Mutating a nanobody against maize pollen-specific protein C13

The target was pollen-specific protein C13 from Zea mays. Its binding site was a patch of strands and neighbouring loops, rich in charged side chains.

Target sequence: DDPNLPDYVIQGRVYCDTCRAGFVTNVTEYIAGAKVRLECKHFGTGKLERAIDGVTDATGTYTIELKDSHEEDICQVVLVASPRKDCDEVQALRDRAGVLLTRNVGISDSLRPANPLGYFKDVPLPVCAALLKQLDSDDDDDQ

Starting nanobody sequence: QVQLQESGGGLVQPGGSLRLSCAASGFTFSDYWMSWVRQAPGEGREWVSDIGFSGLVKFYADSVKGRFTIARDNVKNTLYLLMDSLKSDDTAVYYCARRTYYTTIGDLDNYDHWGQGTQVTVSS

Computed backbone of the complex, before any changes:
Amino acid sequence: DDPNLPDYVIQGRVYCDTCRAGFVTNVTEYIAGAKVRLECKHFGTGKLERAIDGVTDATGTYTIELKDSHEEDICQVVLVASPRKDCDEVQALRDRAGVLLTRNVGISDSLRPANPLGYFKDVPLPVCAALLKQLDSDDDDDQ
Amino acid sequence: QVQLQESGGGLVQPGGSLRLSCAASGFTFSDYWMSWVRQAPGEGREWVSDIGFSGLVKFYADSVKGRFTIARDNVKNTLYLLMDSLKSDDTAVYYCARRTYYTTIGDLDNYDHWGQGTQVTVSS
């Protein structure tokens, strides 16, 4: 109702994949000061309509406000830069997370979470070989 | 027409404080990210700070982090820069600038309107 409020608030986290696992583990380290970019492209033309940067806070969480949302836009949050020199490698297919922007939720909730995004650590932590073997052969920790 | 008018600059001693203001008119102020950019004599432009639409998100250059605070009042259509612990190398003309729809933090190429600037001089 307030025209000064954003249409959406996008939040997500950036982590250091300390085991190079491709997913969050119990030894994941969230990265403060990582730069990301929300990119919104027109569905029909593929033309970039908006680009809005974000930076992660002390918990590794970024917040991006979006106004002038369009039902036809396809939006993704893309990794831009890591402040950690030991954890700044990204794979092209794992550098972005989609953001669902729909008016059909029918509620005033403007928050849109995005999946966590990760950089690969240059050298895996010593514990990782054992940790990944345990996960791969898995009997769950609740066994 | 889009107008941005800075004020509040002046001469201040090292360690001192100033508050810059930028009055905006001719556009819907709350629809735009706003920035402060400065230019020291004989130097290129240096990005200082960005602020998002509502003021929820704020970003600072490393050279000013912890000393400067950006703020906006979307009712009065005014952008502010509160400067504390001023140093001689903060001496510059300070510009209020409006970001385009391509809002990239620290990028000097994505502004479509600039104010006239206000001089800040920190005596040494």

Residues are numbered sequentially along each chain, not by an antibody scheme. All structures and binding effects were predicted by computer, and none was measured.

At the start, the binder's CDR1 placed D31 in a salt bridge with target K67 and W33 against target I52. In CDR2, F53, S54 and L56 gathered around target E65. CDR3 ran along target residues 48 to 54, its T103 forming backbone hydrogen bonds with target A51 and D53.

The first mutation, T104W in CDR3, was predicted to strengthen binding. Threonine had rested against target D53, whereas tryptophan packed against target R37 and made a backbone hydrogen bond to D53. An aromatic ring suits arginine's flat guanidinium group, which may explain the gain. Nearby, binder Y102 shifted from target L48 to I52 and D53. T104W was carried forward.

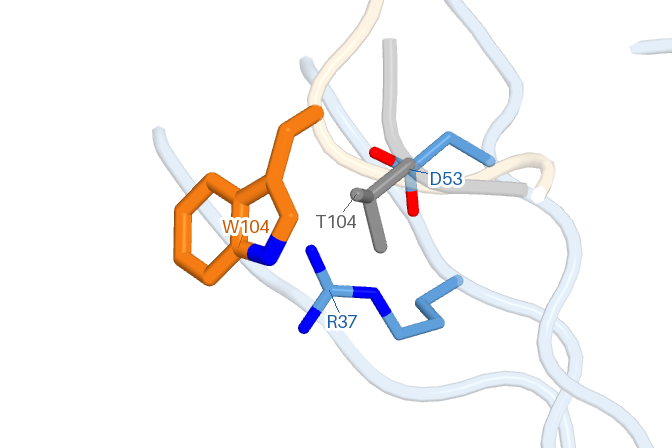
T104W beside target R37 and D53, with the old side chain gray, the new one orange and target residues blue. Only one of the repeated predictions is pictured each time, with dashes for its possible hydrogen bonds; only those that persist from model to model count as bonds in the text.

For Y102N, also in CDR3, the predicted binding outlook was strongly negative. Tyrosine had covered target I52 and paired its backbone with that of D53. Small, polar asparagine probably offered too little packing surface, but the variant had no reliable pose in which to check this.

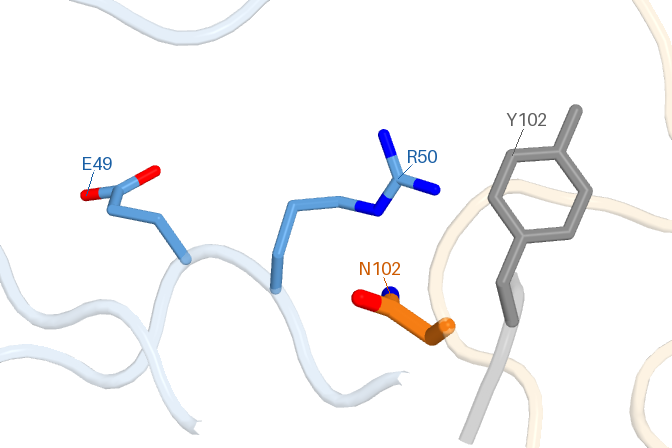
Y102N with target E49 and R50, the old binder laid onto the new pose.

The Y102R form of the binder was expected to grip the target less tightly. Arginine only grazed target L48 and A51, and binder L56 and V57 lost their packing against target E65. A long, flexible side chain seemed a poor substitute for the ring, and Y102 stayed.

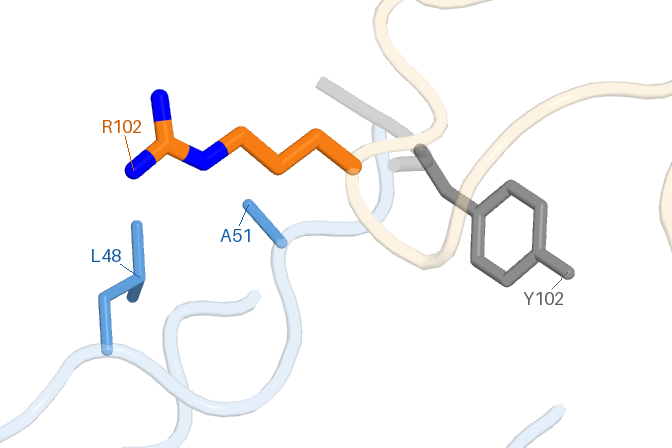
Y102R with target L48 and A51, the old binder overlaid on the new pose.

Against the best design so far, W104S lowered predicted affinity. Serine merely brushed target D53, giving up tryptophan's contact with R37 and its backbone hydrogen bond to D53. It was probably too short to reach the arginine, and the variant was dropped.

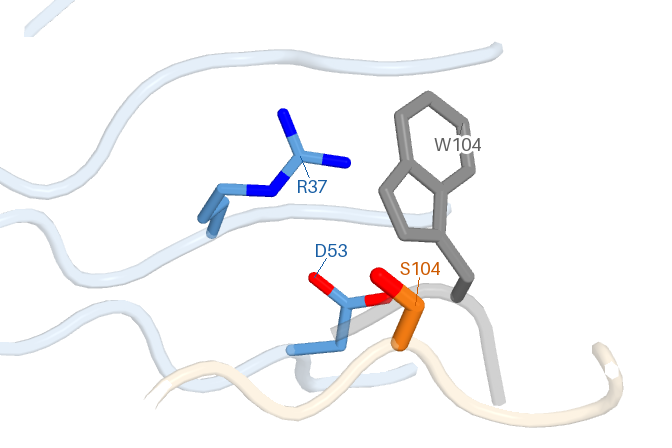
W104S beside target R37 and D53.

L56T, in CDR2, was predicted to weaken binding sharply. Leucine had lain against target V9 and E65, and the threonine variant could not be placed with confidence. Even glutamate has a nonpolar stem, which a shorter, more polar side chain might cover poorly. L56 was kept.

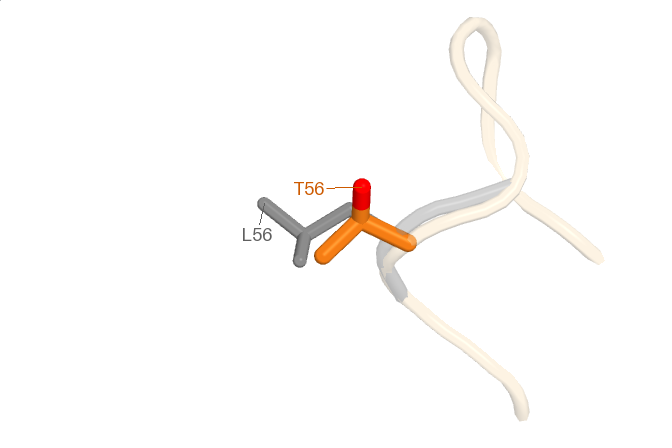
L56T, with the old binder laid onto the new pose and no target residue near enough to draw.

The computed binding outlook for W104D was positive. Aspartate replaced the ring's packing against target R37 with a salt bridge and kept the backbone hydrogen bond to target D53. The attraction apparently outweighed the cost of sitting near D53's own negative charge. Two very different side chains had now engaged the same arginine, and the D104 variant became the best design so far.

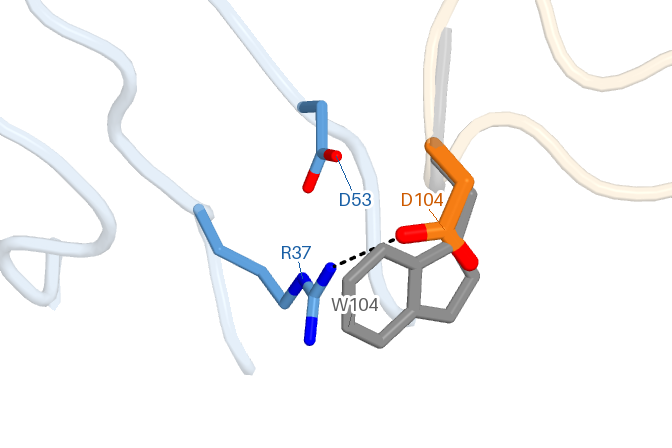
W104D beside target R37 and D53.

With F53K in CDR2, the binder's modelled grip was far looser. Phenylalanine had packed against target E65 and K67 and made a backbone hydrogen bond to E65. Lysine might attract E65, but it removed the ring and risked repelling K67. No dependable pose emerged to distinguish these effects, and F53 stayed.

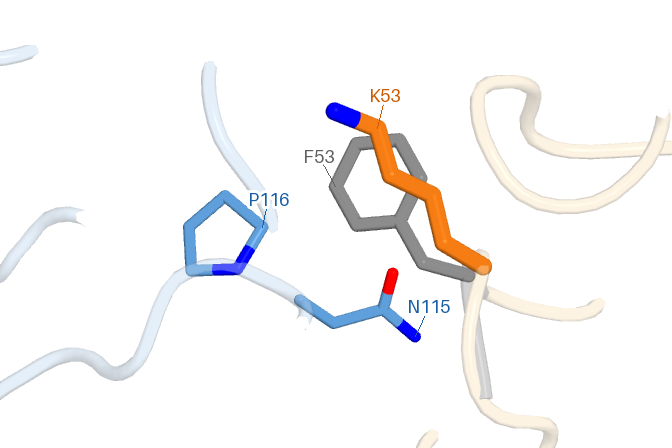
F53K with target N115 and P116, the old binder overlaid on the new pose.

With the D104 design as the baseline, D104Y raised predicted affinity. The salt bridge disappeared, but so did the like charge beside target D53, and tyrosine spread across target R37, A51 and D53. Reaching R37 without that repulsion plausibly explained the gain. Elsewhere, binder Y101 gained packing on target R50 and backbone pairing with A51. Binder F53 picked up target I52 but lost its backbone hydrogen bond to E65, while binder L56 left target V9 and T63. Y104 was carried forward.

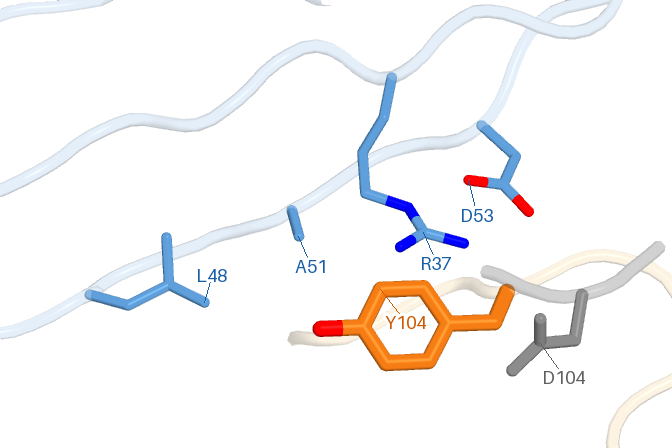
D104Y among target R37, L48, A51 and D53.

D31Q, in CDR1, left predicted binding about unchanged. Aspartate had formed a salt bridge with target K67 while lying near the negative D68. Glutamine hardly reached K67, so lost attraction and relieved repulsion may have cancelled. Binder S30 also lost a backbone hydrogen bond to target K67, while binder Y101 gained a hydrogen bond to target D68. The mutation was not kept.

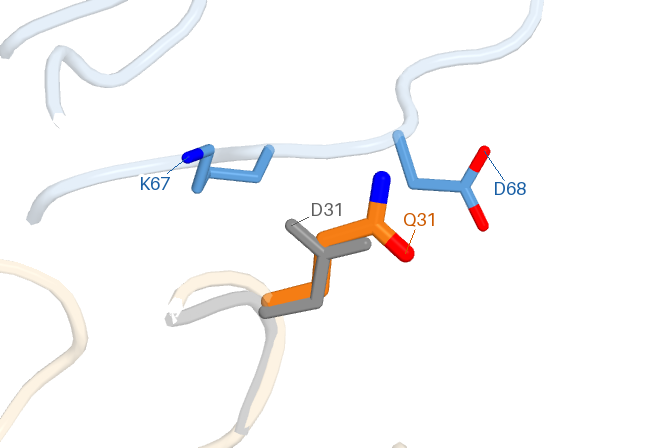
D31Q beside target K67 and D68.

For L56R, the predicted outlook was strongly negative. Leucine had packed against target E65, and although arginine might seem a natural partner for glutamate, the variant found no convincing pose. Together with L56T, this suggested that the position needed leucine's nonpolar shape, which was retained.

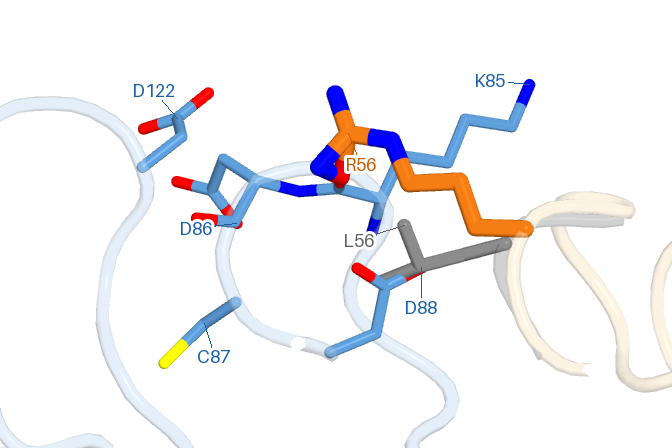
L56R with target K85, D86, C87, D88 and D122, the old binder laid onto the new pose.

The I105Y form, mutated in CDR3, was expected to hold the target much less tightly. Isoleucine had rested on target D53 and hydrogen-bonded to it through the backbone. Tyrosine may have been too bulky here, though the pose was too uncertain to tell. The variant was discarded.

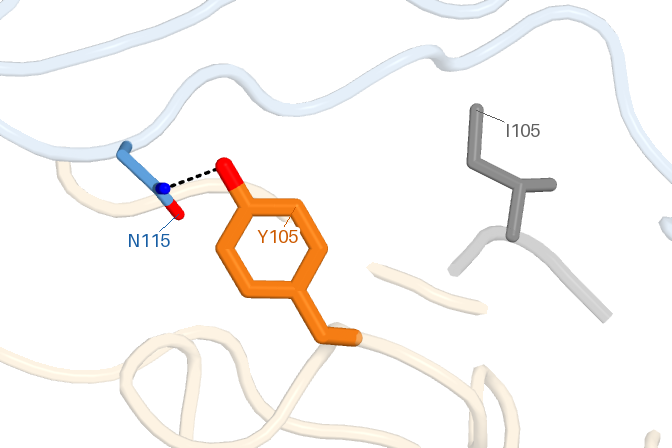
I105Y with target N115, the old binder overlaid on the new pose.

Relative to the best design so far, I105K greatly lowered computed affinity. Lysine could in principle have replaced isoleucine's packing on target D53 with a salt bridge, but no reliable complex was obtained. Opposite charge alone appeared insufficient, and I105 stayed.

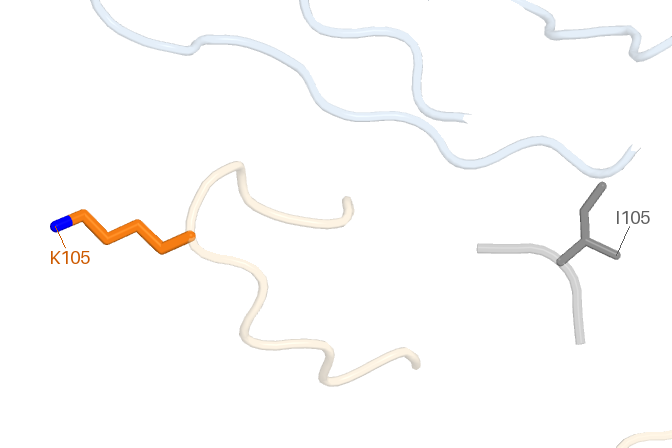
I105K, with the old binder laid onto the new pose and no target residue near enough to draw.

I105T was predicted to weaken binding severely and was also dropped. Threonine branches like isoleucine but is smaller and polar, and again there was no trustworthy pose to inspect. The three replacements together hinted that packing against target D53 depended on both isoleucine's size and its nonpolar character.

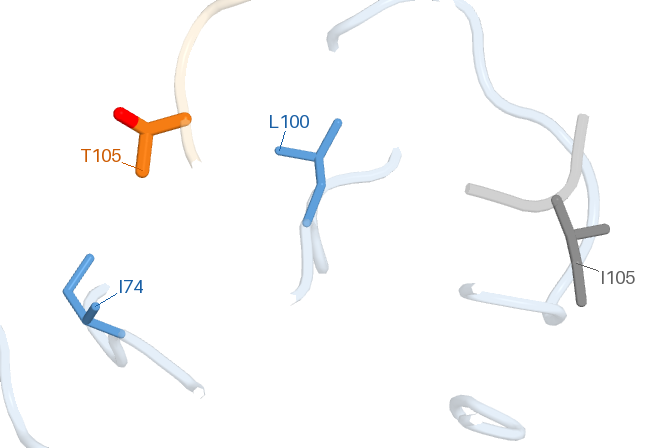
I105T with target I74 and L100, the old binder overlaid on the new pose.

The modelled binding outlook for F53W was negative. Tryptophan kept phenylalanine's contacts with target E65 and K67 and added L5, P6 and L66, but left I52. Binder S30 and S54 also lost their backbone hydrogen bonds to target K67 and E65, respectively. The larger ring seemed to extend its reach at its neighbours' expense, and F53 remained.

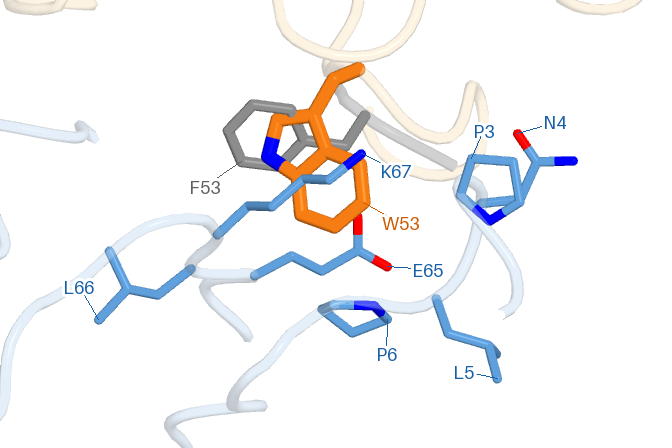
F53W among target P3, N4, L5, P6, E65, L66 and K67.

The Y102Q form was predicted to grip less tightly. In the best design so far, tyrosine lay along target L48, E49 and R50 and hydrogen-bonded to the L48 backbone. Glutamine instead bonded to the backbone of target A51, while binder Y101 lost its hold on target R50 and A51. The new bond probably could not repay the lost packing, and the variant was set aside.

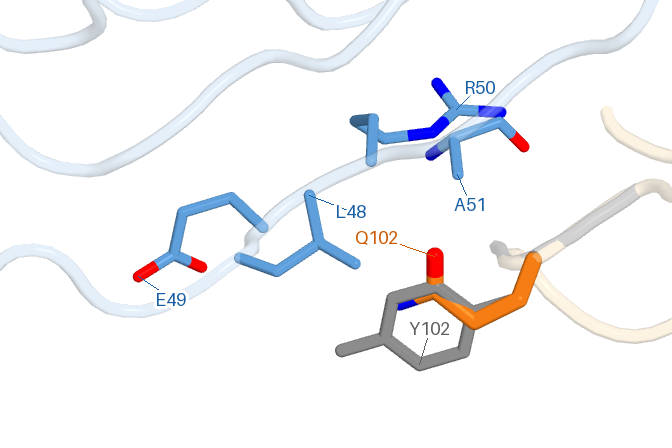
Y102Q beside target L48, E49, R50 and A51.

Against the same baseline, Y102T lowered expected affinity and was not kept. Threonine packed against target A51 in place of tyrosine's contacts with L48, E49 and R50, and binder Y101 lost its backbone pairing with target A51. Every replacement tried at position 102 lacked an aromatic ring, suggesting that this broad surface mattered.

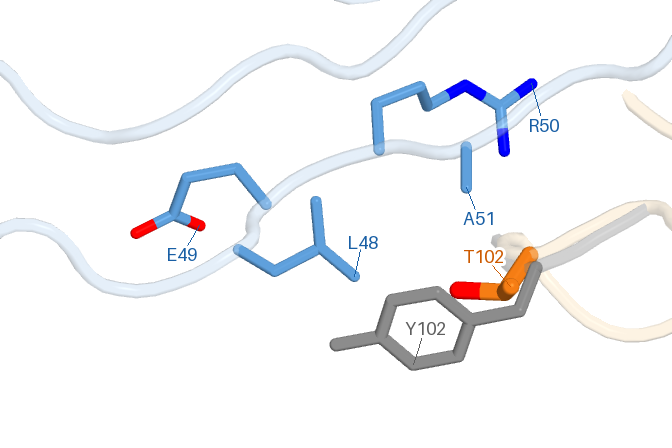
Y102T beside target L48, E49, R50 and A51.

The best design overall differed from the start only by T104Y, reached by way of tryptophan and aspartate. Its predicted binding was far better than the starting design's, and its interface was modelled with confidence.

Final sequence: QVQLQESGGGLVQPGGSLRLSCAASGFTFSDYWMSWVRQAPGEGREWVSDIGFSGLVKFYADSVKGRFTIARDNVKNTLYLLMDSLKSDDTAVYYCARRTYYTYIGDLDNYDHWGQGTQVTVSS

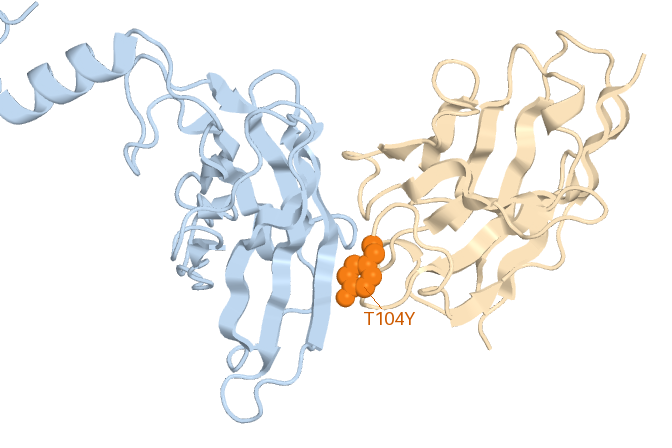
The final complex, with the target pale blue, the binder pale orange and the T104Y side chain as orange spheres.

For this target, the predictions favored a CDR3 whose backbone paired with target A51 and D53, through binder Y101 and T103, and whose side chain at 104 reached target R37. Tyrosine served best there, followed by aspartate and then tryptophan, while serine and threonine fell short. They also favored tyrosine at binder position 102 along target L48 to R50, phenylalanine at 53 against target I52, E65 and K67, leucine at 56 on target E65, and isoleucine at 105 on target D53. Binder position 31 accepted either aspartate or glutamine.

The changes to avoid, according to the predictions, were smaller polar residues at binder positions 56, 102 and 105, bulkier rings at 53 and 105, and positive charges at any of those four. Charged as the site was, it appeared to prefer well-fitted aromatic and aliphatic side chains lying against its own.